The target is the OCT domain of the GTPase Obg from Mycobacterium marinum. The site spans helices, strands and adjoining loops, where hydrophobic side chains lie among several acidic ones. The binder is a nanobody of 125 residues that meets this surface mainly through CDR3, its third complementarity-determining region.

Target sequence: PVPVDDSGFDVQADGHGGFVVTGARPERWIGQTNFDNDEAVGYLADRLARLGVEEELLRLGAKPGCAVTIGEMTFDWEP

Starting nanobody: EVQLVESGGGVVQPGGSLRLSCAASGFTFGRYVMYWYRQAAGIERELIASISISGSTKYVDSVKGRFTISRDNSENTMYLQMNSLRAEDTGLYYCAKSRLPDGWRPRNGESVDYWGQGTLVTVSS

Backbone model:
């Protein structure tokens, strides 16, 4: 059977040059990550990339240095 | 174990040049933004230059046009070329590593998780 709730994520512009990422998985990953642990943050970065968050940001015109909010965390993003 | 080891500091006359190096180990260097900070006596450390994983650079106004940050990912080394040095450039220079890889920098937390020991630069008056 097809997973009914596996929608992935959404990225929306915030009107000020930044973006908000929503979705059960990216928000859970943010909440589970111990940001003082180098391996955990590397794992988080890998998961976001594999889900397609970085690709979607680029598709929406995100520029280097833009603010990206996921759950309770806000990042400046500059690949 | 993450290690950042600065070198290249010394005593130089105003108008002179120095090149600092930061040798990095214990992490995948190319995935992390790297920083140079400096600390003059009696004040807090200040960020002076950063270099992204793609090689994009940023500088504070006081060093623009005089300092150049660079990196060599094959050698796990970051550099700071300092030209036209002034007395106010005197201080302890630190290499620093971003907390998150791949260009993610948290706004509401510490941007840096590891620091070097620093290398002293003295510009004689």
């Amino acid at each position: 059977p097809v997973p009914v709730d596996d929608s992935g994520f959404d990225v929306q512009a915030d009107g000020h040059g930044g973006f908000v990422v929503t979705g059960a998985r990216p928000e859970r990953w943010i909440g589970q990550t111990n940001f003082d642990n180098d391996e955990a943050v590397g794992y988080l970065a890998d998961r976001l990339a594999r889900l397609g968050v970085e690709e979607e940001l680029l598709r929406l015109g995100a520029k280097p240095g833009c603010a990206v909010t996921i759950g309770e965390m806000t990042f400046d993003w500059e690949p | 174990e993450v290690q950042l080891v600065e070198s290249g500091g010394g005593v130089v006359q105003p108008g002179g040049s120095l090149r600092l190096s930061c040798a990095a180990s214990g992490f995948t260097f190319g995935r992390y933004v790297m920083y140079w900070y400096r600390q003059a006596a009696g004040i807090e450390r200040e960020l002076i230059a950063s270099i992204s994983i793609s090689g994009s650079t940023k500088y504070v106004d006081s060093v623009k046009g005089r300092f150049t940050i660079s990196r060599d990912n094959s050698e796990n080394t970051m550099y700071l070329q300092m030209n036209s040095l002034r007395a106010e450039d005197t201080g302890l220079y630190y290499c620093a590593k971003s907390r998150l890889p791949d260009g993610w920098r948290p706004r509401n937390g510490e941007s840096v998780d590891y620091w070097g020991q620093g290398t002293l630069v003295t510009v004689s008056s």

All structures and binding outcomes here are a computer model's predictions, not measurements. Residues are numbered sequentially along each chain, without an antibody numbering scheme. Every substitution is in the binder, and each mutant is made from, and compared with, the best design so far.

## Mutant 1: position 103

Changing glycine 103 to proline in CDR3 gives a large predicted loss of affinity. Gly103 forms a backbone-to-backbone hydrogen bond with target Glu78, whereas the mutant cannot be placed reliably on the target. Proline has no amide hydrogen and restricts backbone rotation, so it probably cannot reproduce the local geometry that glycine allows.

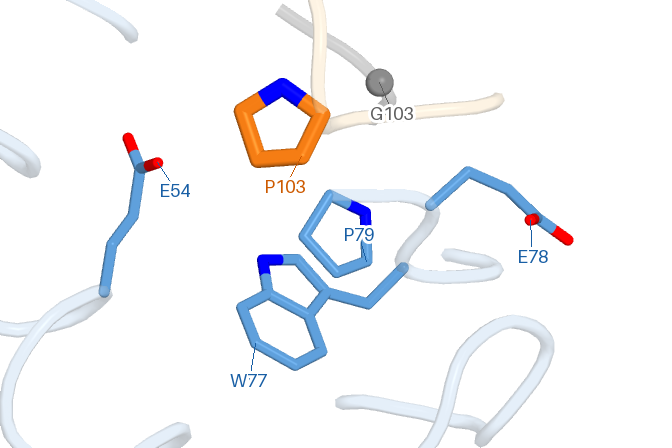
Glycine 103 to proline, with the old residue in gray, the new side chain in orange, and target Glu54, Trp77, Glu78 and Pro79 in blue. Dashes in these pictures mark polar contacts in a single prediction; the discussion ignores those that don't recur across predictions.

## Mutant 2: position 100

Leucine 100 to isoleucine, also in CDR3, is expected to reduce affinity. Leu100 rests against a hydrophobic patch formed by target Phe35, Val41 and Phe75. No dependable complex emerges for the mutant. Isoleucine is the same size but branches closer to the backbone, which suggests that shape matters here as well as hydrophobicity.

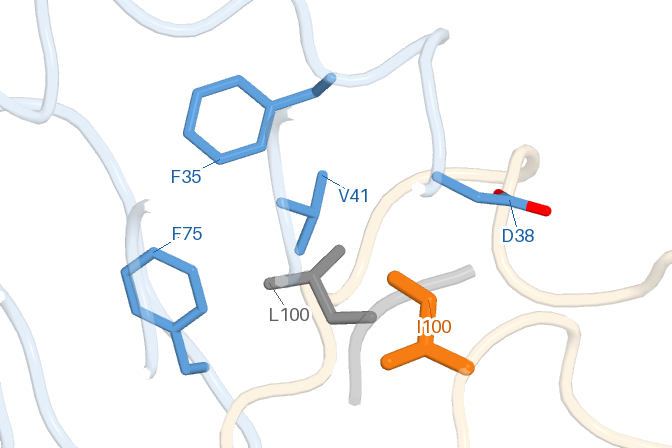
Leucine 100 to isoleucine, beside target Phe35, Asp38, Val41 and Phe75.

## Mutant 3: positions 52, 100 and 103

Serine 52 to threonine in CDR2 is combined with leucine 100 to isoleucine and glycine 103 to proline. The predicted loss is large, and the binding mode is uncertain. Binder Ser52 only grazes target Glu78 and Pro79. Since each CDR3 substitution is unfavorable alone, the result says little about the threonine.

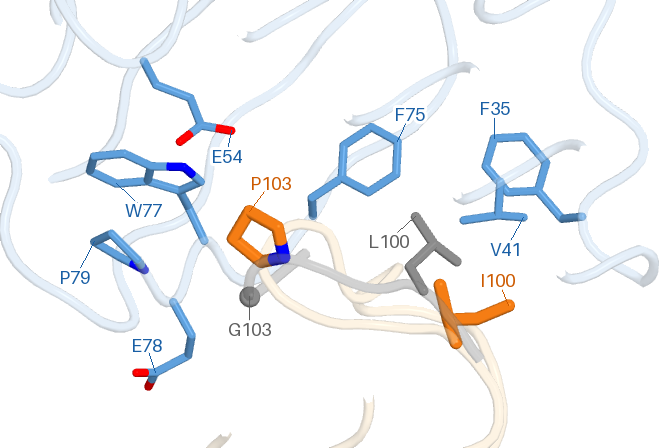
Glycine 103 to proline and leucine 100 to isoleucine, with target residues including Phe35, Val41, Phe75 and Glu78.

## Mutant 4: positions 32, 52 and 107

Together, tyrosine 32 to tryptophan, serine 52 to phenylalanine and arginine 107 to glycine are expected to reduce affinity sharply. In CDR3, Arg107 lies against target Thr74, pairs with its backbone and forms a salt bridge with target Asp76. Tyr32 in CDR1 has no lasting contact.

Glycine removes the charge and may loosen the loop, while the larger aromatic groups could crowd their neighbors. With simultaneous changes and no trustworthy structure, these explanations cannot be separated.

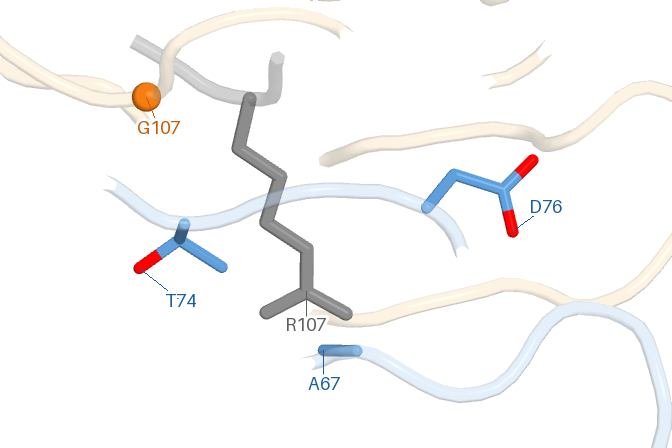
Arginine 107 to glycine, near target Ala67, Thr74 and Asp76.

## Mutant 5: positions 103 and 106

A large predicted loss follows when glycine 103 to proline is paired with proline 106 to leucine. Pro106 in CDR3 normally sits against target Phe75, but the mutant has no well-defined placement. Proline at 103 is damaging enough alone to account for the result, so any effect of the leucine is hidden.

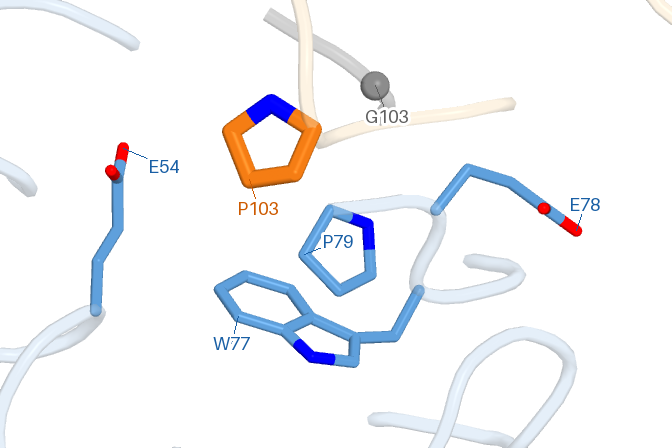
Glycine 103 to proline, with target Glu54, Trp77, Glu78 and Pro79.

## Mutant 6: positions 52 and 101

Serine 52 to threonine with proline 101 to alanine is expected to reduce affinity greatly. Pro101 in CDR3 fits against Val41 and Gly42 on a target helix, and the mutant yields no credible complex. Alanine offers less surface and more backbone freedom, a plausible cause, although neither substitution is tested alone.

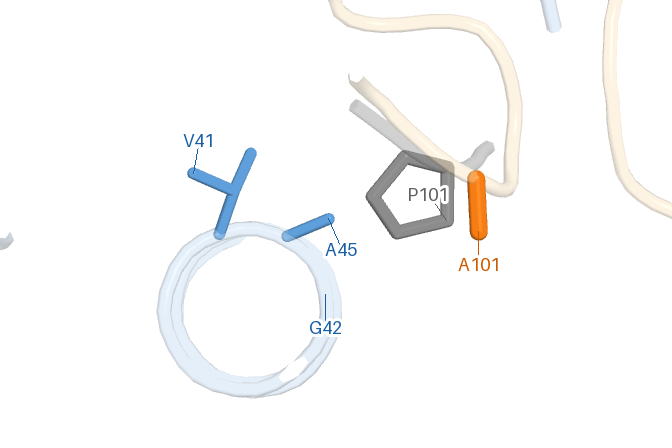
Proline 101 to alanine, beside target Val41, Gly42 and Ala45.

## Mutant 7: position 33

Changing valine 33 to asparagine in CDR1 gives a predicted gain in affinity. Val33 makes no persistent contact, whereas Asn33 forms a hydrogen bond to the backbone of target Glu78. The side-chain amide can engage a polar group as valine cannot, which probably explains the gain. Asn33 is carried forward in the best design so far.

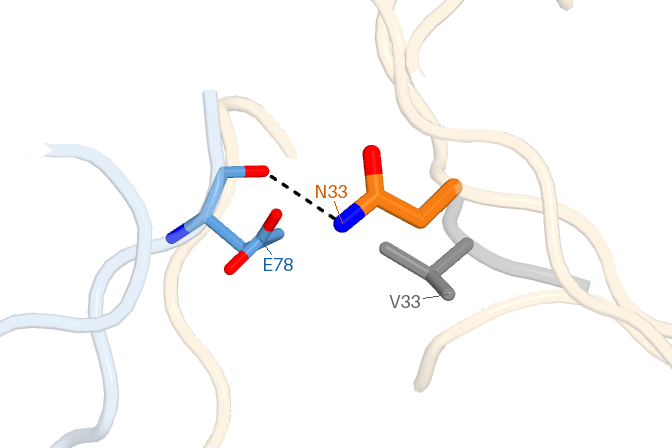
Valine 33 to asparagine, with target Glu78.

## Mutant 8: positions 52 and 106

Serine 52 to threonine with proline 106 to leucine is expected to enhance affinity. In the Asn33 design, binder Ser52 already hydrogen-bonds to the backbone of target Pro79. Thr52 keeps that bond and, with an extra methyl group, packs against target Glu78 and Pro79. Binder Leu106 retains the contact with target Phe75 and reaches Phe35 and Met73 as well, although binder Arg107 stops packing against target Asp76.

Fuller packing at either position could explain the gain, and both substitutions are kept. Each has appeared earlier in unfavorable combinations, showing how a substitution's companions can obscure its value.

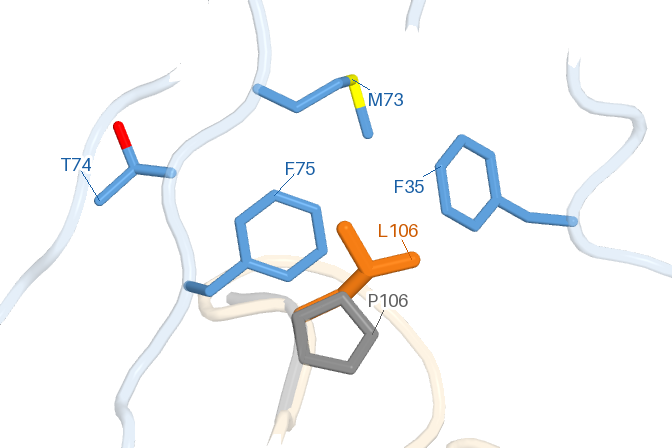
Proline 106 to leucine, among target Phe35, Met73, Thr74 and Phe75.

## Mutant 9: position 103

On this new background, glycine 103 to proline again produces a large predicted loss. The parent still has the backbone bond from Gly103 to target Glu78, while the mutant finds no reliable orientation. The contacts added elsewhere apparently cannot compensate for a constrained backbone here.

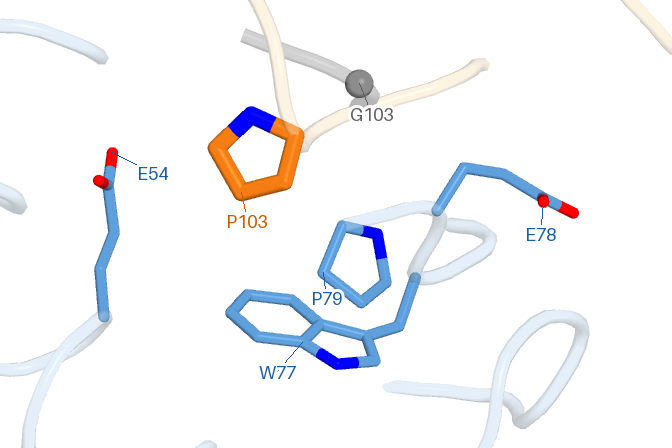
Glycine 103 to proline, near target Glu54, Trp77, Glu78 and Pro79.

## Mutant 10: positions 103 and 111

Combining glycine 103 to proline with serine 111 to glycine is expected to reduce affinity severely, and the complex is again poorly defined. Ser111, farther along CDR3, has no regular partner on the target. Whatever flexibility glycine adds there does not offset the proline at the point where the loop meets target Glu78.

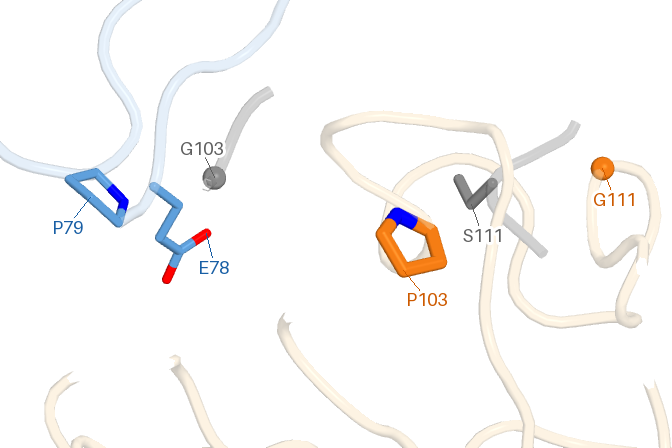
Glycine 103 to proline and serine 111 to glycine, superimposed on the earlier design's pose, with target Glu78 and Pro79.

## Mutant 11: positions 102, 103 and 107

Aspartate 102 to leucine, glycine 103 to arginine and arginine 107 to proline together bring a large predicted loss. Asp102 in CDR3 sits near the like charges of target Asp46 and Glu54, and its backbone hydrogen-bonds to target Trp77.

Leucine would remove that repulsion, but arginine may not fit at 103. Proline at 107 gives up the salt bridge to target Asp76 and could disrupt backbone pairing with Thr74. The mutant cannot be positioned with confidence, so each part's share is unknown.

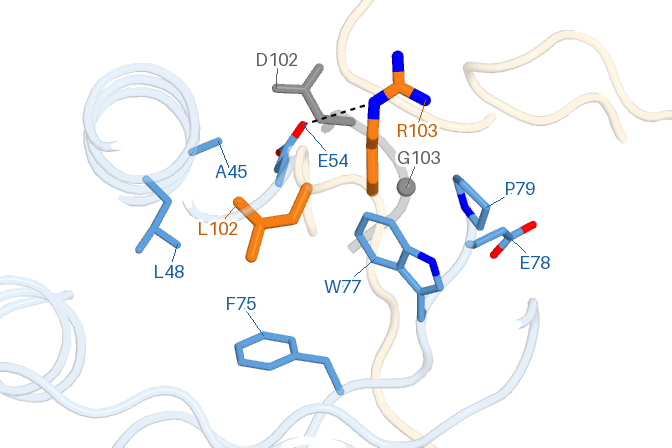
Glycine 103 to arginine and aspartate 102 to leucine, with target residues including Ala45, Glu54, Trp77 and Glu78.

## Mutant 12: positions 31 and 105

Arginine 31 to glutamine in CDR1 and arginine 105 to asparagine in CDR3 are together expected to reduce affinity. Gln31 loses the salt bridge to target Asp46. Asn105 keeps the backbone bond to target Asp76 but loses the packing and salt bridge there. A new bridge from binder Arg99 to target Asp38 seems insufficient to make up for removing positive charge from an interface with an acidic partner.

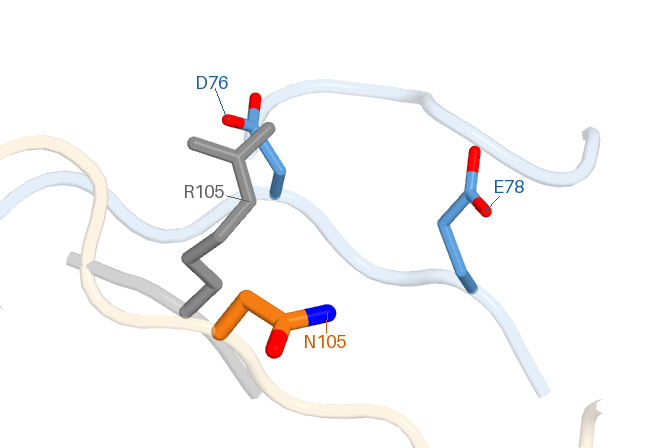
Arginine 105 to asparagine, beside target Asp76 and Glu78.

## Mutant 13: positions 102 and 106

For aspartate 102 to glycine with leucine 106 to proline, the predicted loss is large. No convincing complex results, and the reversion removes a side chain that touches target Phe35, Met73 and Phe75. Yet earlier designs accommodate Pro106, so Gly102 may contribute, perhaps by making the loop too flexible next to Gly103. Removing an apparently repulsive charge does not guarantee a better design.

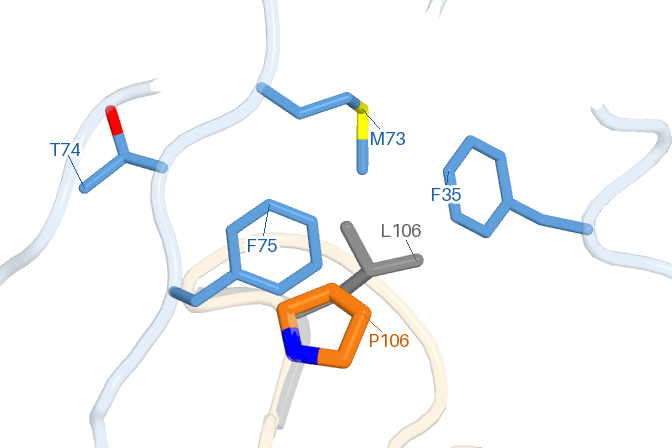
Leucine 106 to proline, with target Phe35, Met73, Thr74 and Phe75.

## Mutant 14: positions 104 and 105

Tryptophan 104 to isoleucine plus arginine 105 to isoleucine is expected to reduce affinity greatly. Trp104 in CDR3 nestles among target Leu48, Val68, Phe75 and Trp77, and both touches and hydrogen-bonds to Glu54. Isoleucine supplies neither the broad ring nor its hydrogen-bond donor, and at 105 it cannot form a salt bridge with target Asp76. Either change could explain why the mutant lacks a clear binding mode.

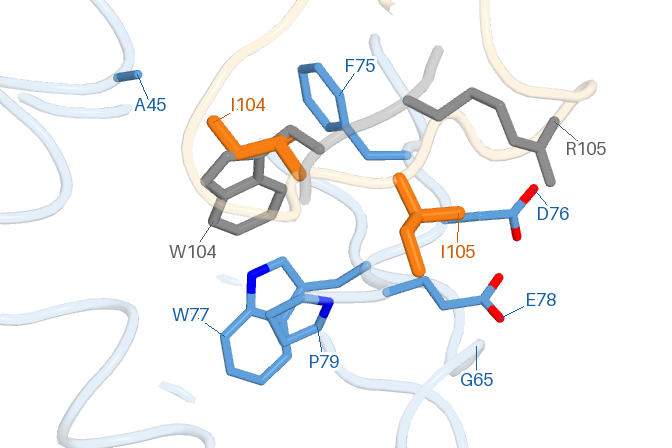
Tryptophan 104 to isoleucine and arginine 105 to isoleucine, overlaid on the earlier design's pose, with target residues including Phe75, Asp76 and Trp77.

## Mutant 15: position 110

Glutamate 110 to lysine in CDR3 leaves predicted affinity essentially unchanged. Glu110 has no stable contact, whereas in the mutant both Lys110 and Arg99 form salt bridges with target Asp38. The contacts alone do not explain the neutral result, though the cost of stripping water from charged groups can cancel their attraction. The substitution is not retained.

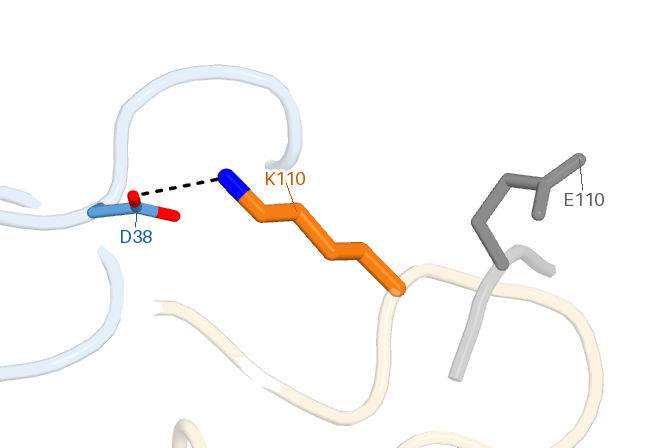
Glutamate 110 to lysine, with target Asp38.

## Mutant 16: positions 53, 54 and 106

Isoleucine 53 to glutamate, serine 54 to methionine and leucine 106 to alanine give a large predicted loss. In CDR2, Ile53 leans on target Pro79 and Ser54 hydrogen-bonds to its backbone. Glutamate brings negative charge toward an acidic region, methionine lacks the hydroxyl, and alanine is probably too short to span target Phe35, Met73 and Phe75. Any of these may contribute, and the mutant's placement is too uncertain to say more.

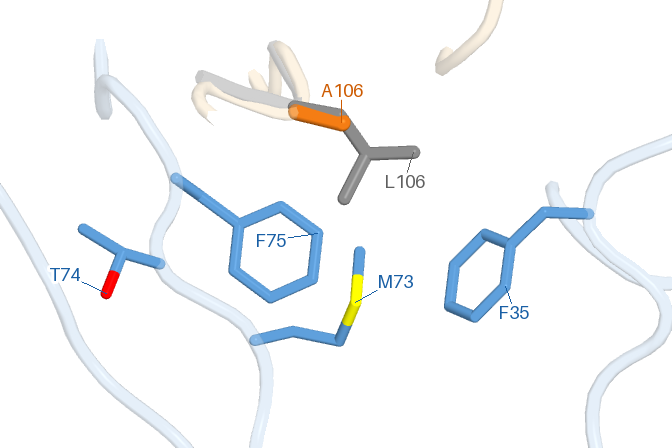
Leucine 106 to alanine, near target Phe35, Met73, Thr74 and Phe75.

## Mutant 17: positions 58, 111 and 112

Lysine 58 to arginine in CDR2, with serine 111 to glycine and valine 112 to leucine in CDR3, is expected to enhance affinity. Arg58 preserves lysine's salt bridge to target Glu78, and also packs against that residue and hydrogen-bonds to the backbone of target Pro64. Its broad guanidinium group is well suited to serving several partners. Binder position 111 still has no lasting contact, while Leu112 now brushes target Phe35 and Asp36.

Elsewhere, binder Arg99 gains packing against target Asp36, a hydrogen bond to its backbone and a salt bridge to Asp38. Binder Asp113 no longer lies close to the like charge of target Asp38, but binder Arg105 loses its packing and salt bridge with target Asp76. The gain may come from Arg58, from the adjustment of CDR3, or both. All three substitutions are kept.

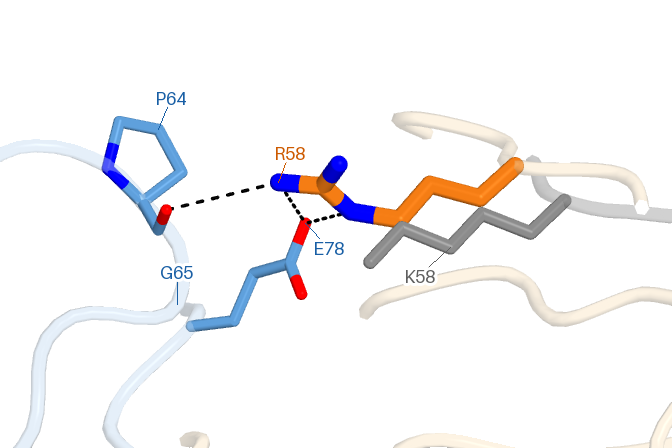
Lysine 58 to arginine, beside target Pro64, Gly65 and Glu78.

## The resulting design

Mutant 17 is the best design overall, with a large predicted gain over the starting nanobody. It carries valine 33 to asparagine, serine 52 to threonine, lysine 58 to arginine, proline 106 to leucine, serine 111 to glycine and valine 112 to leucine.

Final sequence: EVQLVESGGGVVQPGGSLRLSCAASGFTFGRYNMYWYRQAAGIERELIASITISGSTRYVDSVKGRFTISRDNSENTMYLQMNSLRAEDTGLYYCAKSRLPDGWRLRNGEGLDYWGQGTLVTVSS

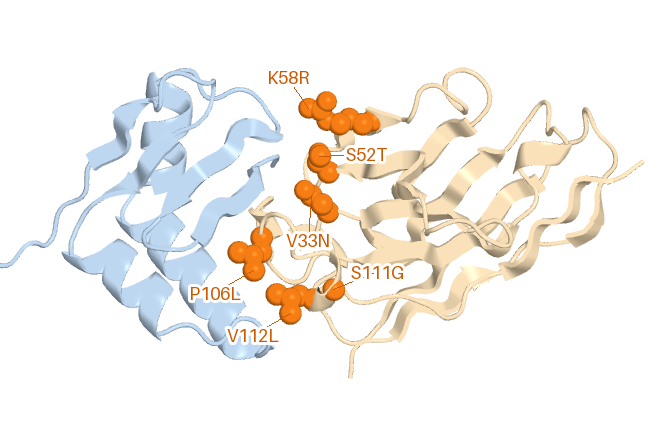
The whole final complex, with the target in pale blue, the binder in pale orange, and side chains that differ from the start as orange spheres.

## What the target asks of a binder

The predictions favor a CDR3 that pairs its backbone with the target's while covering the adjacent hydrophobic surface. Binder Gly103, Arg105 and Arg107 pair with target Glu78, Asp76 and Thr74, respectively. Packing comes from the binder's leucines at 100 and 106, a compact proline at 101 and a large aromatic at 104. Of these positions, only 100 and 103 are tested singly, so the other preferences rest on contacts and combined substitutions.

Around this core, the modelled interface favors hydrogen bonding and close packing at target Glu78 and Pro79, supplied by binder Asn33, Thr52, Ile53, Ser54 and Arg58. Binder arginines at 31, 99 and 107 complement target Asp46, Asp38 and Asp76, although an extra lysine at 110 brings no expected benefit.

The predictions argue most clearly against proline at binder position 103, and also against isoleucine at 100. More tentatively, they disfavor shrinking the hydrophobic side chains of CDR3, removing arginines that face acidic residues, or replacing binder Asp102 on the grounds of charge alone.